A nanobody against a bacterial immunity protein 63 domain

Near the end of the target chain sat a lysine that met the starting nanobody in two ways, forming a salt bridge with a glutamate and lying against side chains from both CDR1 and CDR3. The target was a bacterial immunity protein 63 domain-containing protein, possibly a single domain of it. Its site also offered a strand with backbone available for hydrogen bonding, a hydrophobic patch and a serine tail. All structures and outcomes here were predictions, untested by experiment.

Target sequence: MPDFTRDEILLRACKALVYNFANQVEEGRDVVHTRTFNYFLHPEDRYVYYGASVSVTDETKNHPEHAVPCAVLINECFRLLKEDKLSHDQIAHLLKKHWKIVRITKEESKKLDFELGYKSKMPDGWSFEEGDTFERFKLGKSS

Starting nanobody: DVQLQASGGGSVQAGGSLRLSCVASQNNYVALEEGWYRQVPGSQRERVALIEDGKTKYAGSVEGRFTISRDNAKNSIYLQMNNLKPEDSAVYYCRAEFMTEYWGQGTQVTVSS

Residues were numbered sequentially along each chain, without an antibody scheme. Every candidate was made by mutating the current lead, initially the starting nanobody.

The first candidate combined V to Y at position 30 with T to L at position 100, and was expected to reduce affinity greatly. In CDR1, V30 had rested on target Y50 and G51 and paired its backbone with A52 and V54, while T100 in CDR3 only grazed the site. Both replacements were bulkier, but no reliable complex emerged to show whether size was the trouble.

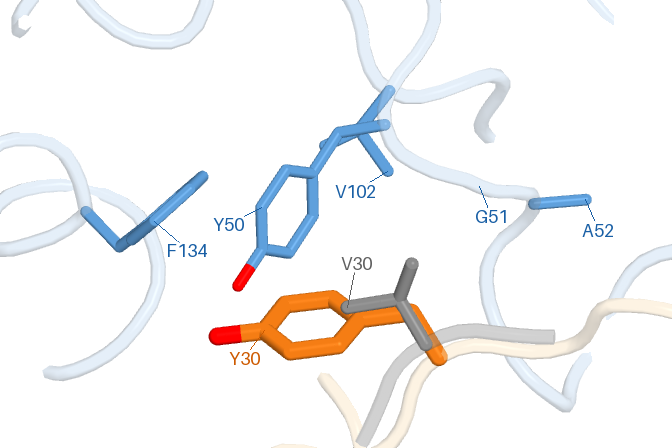
V to Y at position 30 near target Y50, G51 and A52, with the old side chain gray, the new one orange and target residues blue. Each close-up shows one of several predicted models, with close polar atoms joined by dashes; some don't hold up in repeat predictions, and the text doesn't count them.

With L to Y at position 32 and E to Y at position 97, the modelled interaction became far weaker. Binder L32 had lain against target F137, K138 and K141, and binder E97 had touched K141 and hydrogen bonded to S143. The new placement was uncertain, though removing a carboxylate from beside a lysine and a serine was a plausible cost.

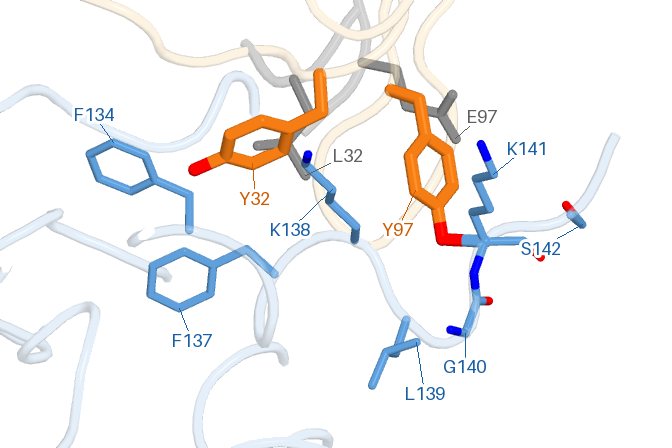
E to Y at position 97 and L to Y at position 32, with target F137, K138 and K141.

Mutating M to F at position 99 and T to D at position 100 sharply lowered predicted affinity. M99 in CDR3 had fitted among target E108, K111, L112 and G140, with its backbone bonded to S142. A rigid ring may have suited that space less than flexible methionine, but no dependable pose was found to test the idea.

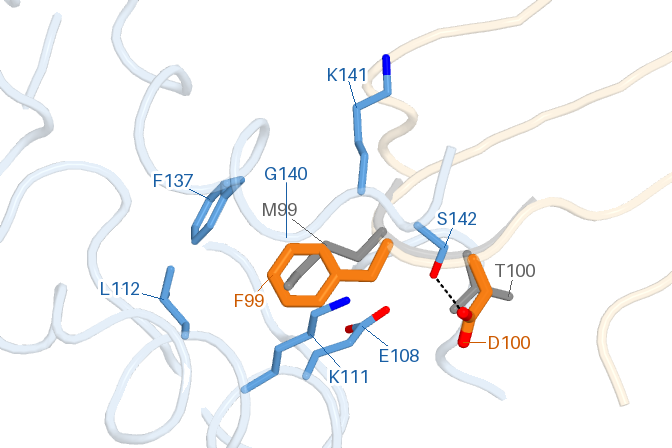
M to F at position 99 and T to D at position 100, with target E108, K111 and L112.

Pairing V to Y at position 30 with E to Y at position 97 was expected to reduce affinity. Binder Y30 kept the backbone pairing and reached further, to target V102 and F134. Binder Y97 still touched target K141 but lost the hydrogen bonds to S143, as did binder R95. Tyrosine could therefore be accommodated at position 30, and the loosened tail seemed the likelier cause.

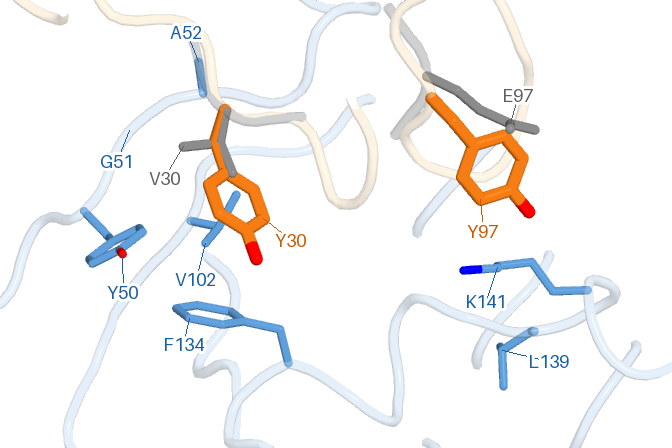
V to Y at position 30 and E to Y at position 97, with target Y50, V102, F134 and K141.

The candidate with Q to L at position 26 and Y to E at position 29 had a much weaker modelled interaction. Both original CDR1 residues had touched target V54, and Q26 had hydrogen bonded to the backbone of target S53 and V54. A leucine side chain cannot make such bonds, which may partly explain why no convincing complex formed.

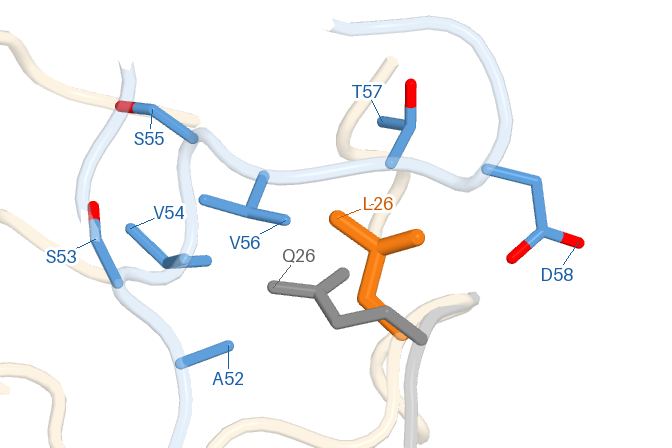
Q to L at position 26, laid onto the earlier pose beside target S53 and V54.

Exchanging F to Y at position 98 and Y to F at position 102 was predicted to reduce affinity severely. Binder F98 had occupied the patch formed by target S53, V102, I104 and F137, while binder Y102 had hydrogen bonded to target S55. The pair added a hydroxyl at a largely nonpolar spot and removed one from a polar contact. With the pose unresolved, either could have been responsible.

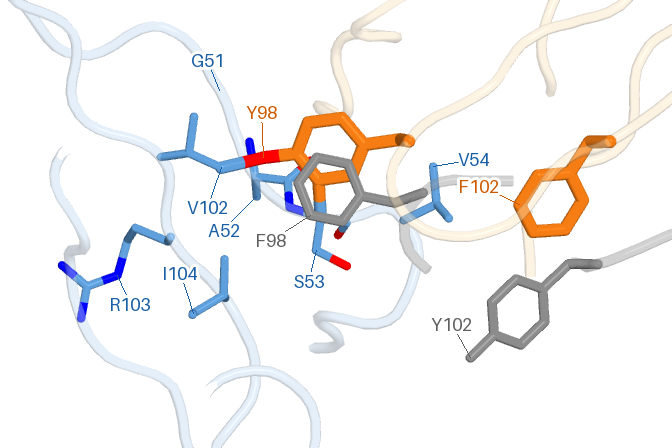
F to Y at position 98 and Y to F at position 102, with target S53, V102 and I104.

A to G at position 96, together with F to I at position 98, also left the modelled interaction far weaker. Binder A96 had only brushed target V54. Glycine may have made CDR3 too flexible, and isoleucine may have covered the hydrophobic patch less fully than a ring, but there was no trustworthy geometry to settle it.

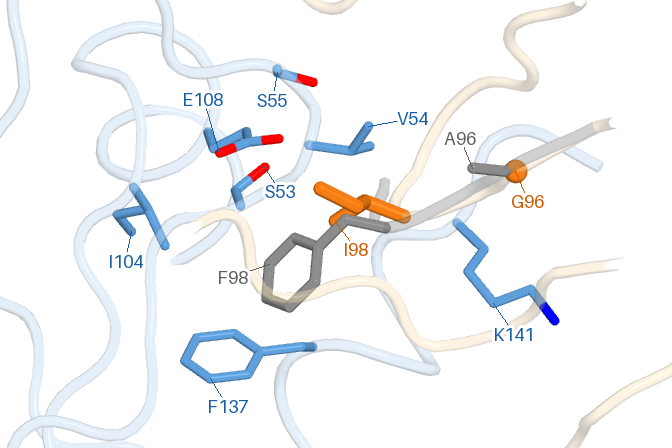
F to I at position 98 and A to G at position 96, overlaid on the earlier pose near target V54, I104 and F137.

N to P at position 28 and D to W at position 53 brought a large fall in expected affinity. Binder N28 had shared a backbone hydrogen bond with target A52, and D53 in CDR2 had formed a salt bridge with target K138, despite lying near the like charge of D132. Proline restricts the backbone and tryptophan has no charge, so both contacts may have suffered. The candidate could not be placed reliably.

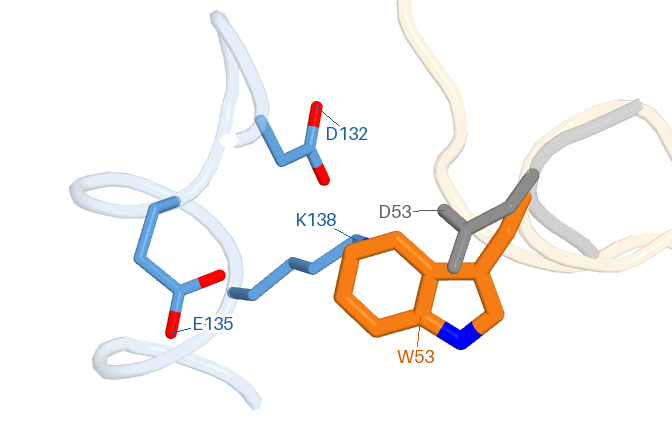
D to W at position 53, superimposed on the earlier pose near target D132, E135 and K138.

The combination of L to F at position 32 and Y to H at position 102 was expected to enhance affinity. Binder F32 kept target F137 and K138, gave up K141 and reached F134, suggesting a useful fit among aromatic rings. Binder H102 preserved the hydrogen bond to target S55 while letting go of V54. Neither mutation was tested alone, and both passed into the current lead.

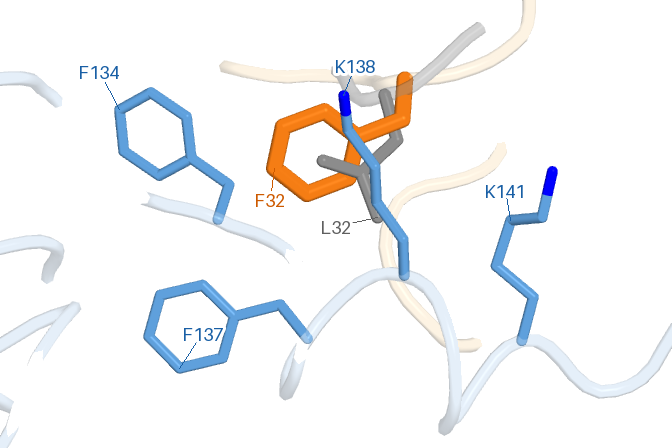
L to F at position 32, with target F134, F137, K138 and K141.

With E to Q at position 97 and M to Y at position 99, the modelled interaction grew much weaker. Binder E97 had been hydrogen bonding to target S142 and S143, whereas Q97 held no stable contact. Binder Y99 touched target K138 instead of methionine's partners E108, K111 and G140, and the backbone bond to S142 vanished. CDR3 appeared to have slipped from its seat.

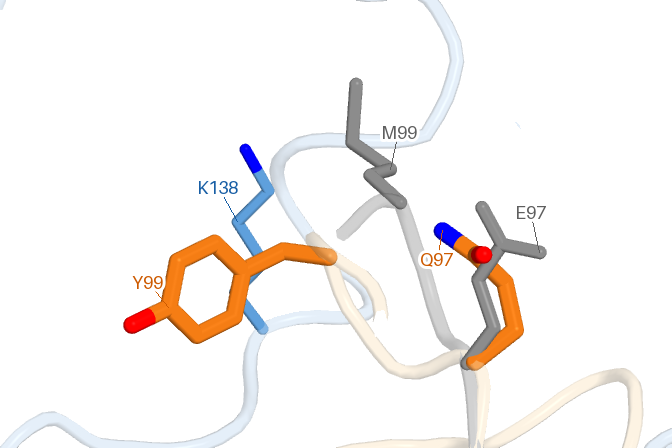
M to Y at position 99 and E to Q at position 97 near target K138, with the old binder laid onto the new pose.

Y to S at position 29 and F to I at position 32 left predicted affinity about unchanged. Binder S29 only skimmed target V54, where tyrosine had rested, and binder I32 traded target F134 and F137 for K141 while keeping K138. The lost contacts did not explain the even result, which suggested that neither ring was indispensable. The current lead was retained.

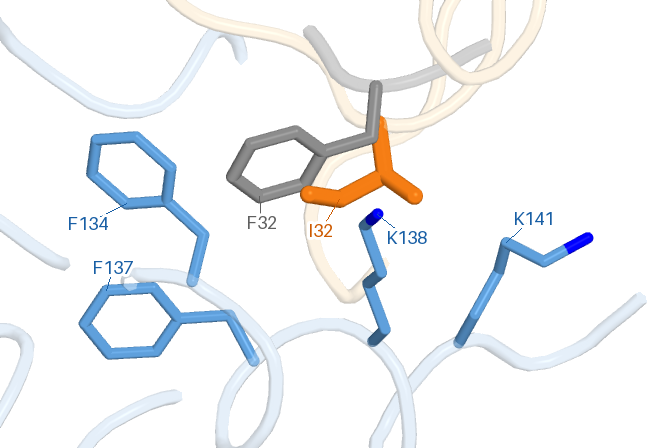
F to I at position 32, beside target F134, F137, K138 and K141.

A candidate bearing D to Q at position 53 and E to S at position 97 was expected to reduce affinity drastically. It removed the binder carboxylates that had faced target K138 and the tail from K141 to S143. No credible pose remained, but a poorer charge match with this lysine-bearing surface was a reasonable inference.

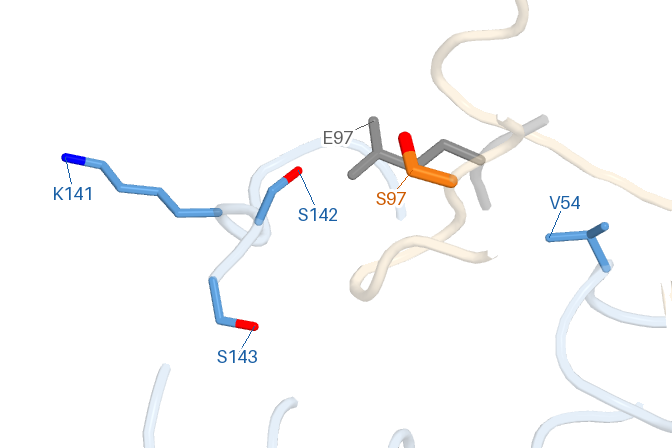
E to S at position 97, with target K141, S142 and S143.

E to I at position 97 and F to L at position 98 made the modelled interaction far weaker too. Isoleucine could not supply glutamate's hydrogen bonds to the target's tail, and leucine offered less surface than phenylalanine to target V102, I104 and F137. The arrangement was too uncertain to separate these possible costs.

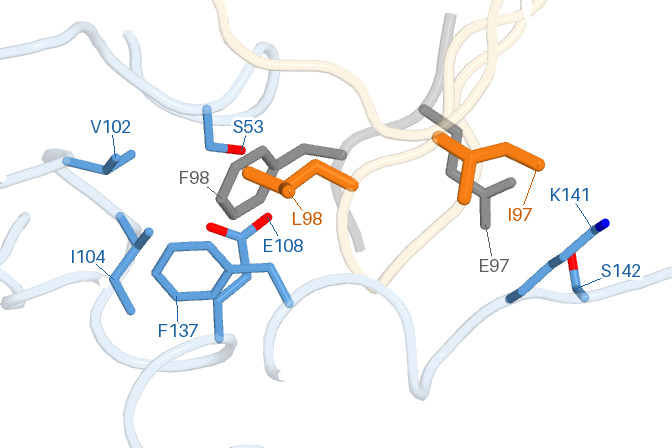
F to L at position 98 and E to I at position 97, with target V102, I104, F137 and K141.

Mutating Q to N at position 26 and A to F at position 96 strengthened the modelled interaction. In the current lead, Q26 had merely leaned on target V56 and T57, whereas the shorter N26 hydrogen bonded to the backbone of target S53, V54 and V56. Binder F96 touched target V54, as alanine had. A better placed amide or a larger nonpolar contact could have helped, and both mutations were carried forward.

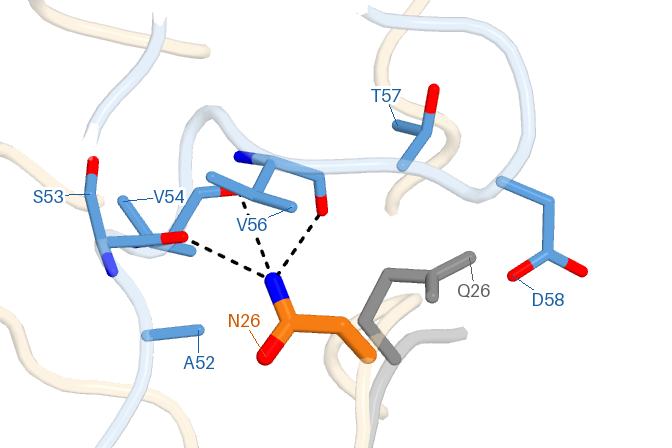
Q to N at position 26, with target S53, V54, V56 and T57.

F to M at position 96 with T to N at position 100 was expected to enhance affinity further. Binder M96 stayed against target V54, N100 remained at the fringe near target S55, E108 and K111, and binder H102 gained contact with V54. These small shifts did not clearly explain the gain, although methionine may have let its neighbours settle. This candidate became the current lead.

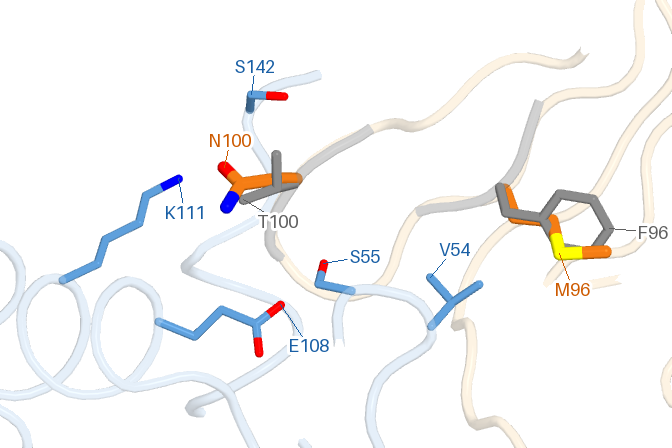
T to N at position 100 and F to M at position 96, with target V54, S55, E108 and K111.

After N to G at position 26 and F to Y at position 32, predicted affinity dropped steeply. Binder G26 lost the hydrogen bonds to target S53 and V56, and binder Y32 kept target F137 and K138 but no longer reached F134. Binder R95 and E97 also lost hydrogen bonding to the side chain of target S143, so the disturbance seemed to extend beyond CDR1.

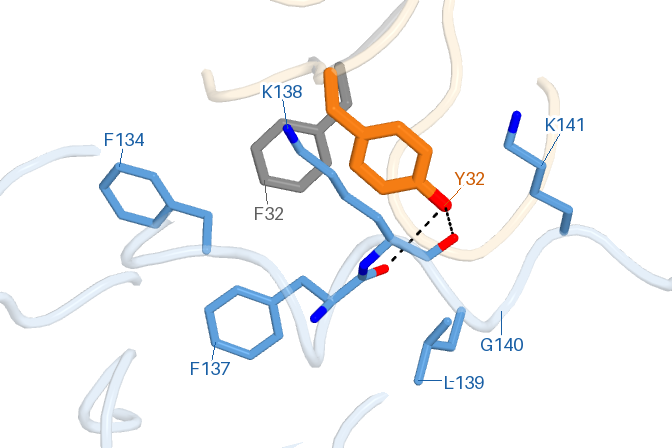
F to Y at position 32, near target F134, F137 and K138.

V to L at position 30 and F to H at position 98 gave a much weaker modelled interaction. Binder L30 preserved the backbone pairing. Binder H98 gained hydrogen bonds to target S53 and E108 but left V102 and I104, and the salt bridges from binder E33 and E52 to target K141 disappeared. The new polar bonds apparently did not repay those losses.

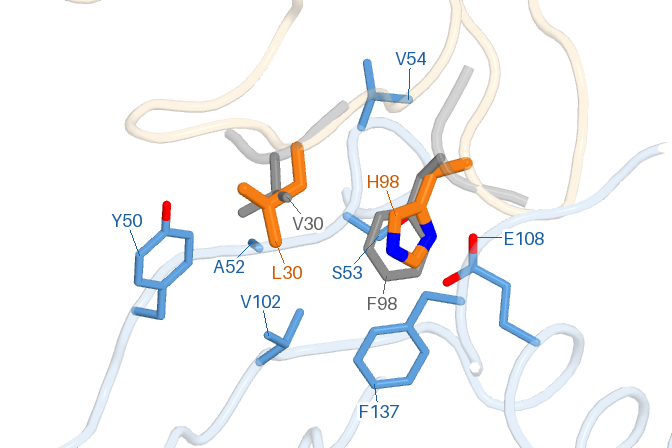
F to H at position 98 and V to L at position 30, with target Y50, S53, V102, E108 and F137.

N to H at position 28 and E to D at position 52 made no appreciable difference to expected affinity. Binder H28 kept the bond to target A52, as suited a contact made through the backbone. The shorter binder D52 lost the salt bridge to target K141, suggesting that this particular bridge was dispensable. Neither mutation was kept.

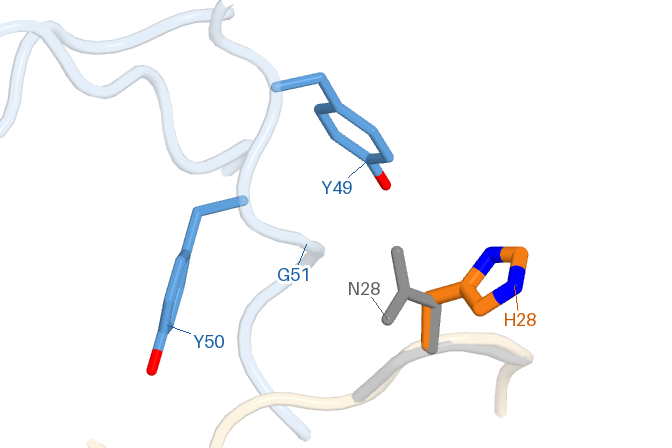
N to H at position 28, beside target Y49, Y50 and G51.

The best design overall carried Q to N at position 26, L to F at position 32, A to M at position 96, T to N at position 100 and Y to H at position 102. Its interface was predicted with confidence, and its modelled interaction was far stronger than that of the starting nanobody.

Final sequence: DVQLQASGGGSVQAGGSLRLSCVASNNNYVAFEEGWYRQVPGSQRERVALIEDGKTKYAGSVEGRFTISRDNAKNSIYLQMNNLKPEDSAVYYCRMEFMNEHWGQGTQVTVSS

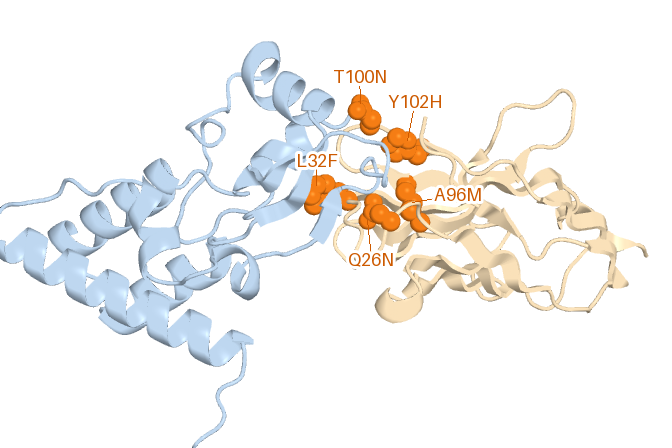
The whole final complex, with the target pale blue, the binder pale orange and side chains that differ from the start as orange spheres.

The predictions favored a binder that kept the centre of CDR3 intact: E97 to hydrogen bond with the target's serine tail, F98 to cover target V102, I104 and F137, and flexible M99 to lie along target E108, K111 and L112. Every candidate that altered one of these fared worse, although mutations always came in pairs. In CDR1 they favored backbone pairing through positions 28 and 30, a short amide at 26 to bond with the target backbone, and a nonpolar side chain at 32. Around this core, the preferred binder set M96 against target V54, a hydrogen bonding residue at 102 beside target S55, and acidic E33 and D53 opposite target K141 and K138.

Binder positions 28, 29 and 52 tolerated some variation. The combinations to avoid, by these predictions, were those that put tyrosine at 32, a polar or smaller residue at 98 or an aromatic ring at 99, or that removed the amide at 26 or the carboxylates at 53 and 97.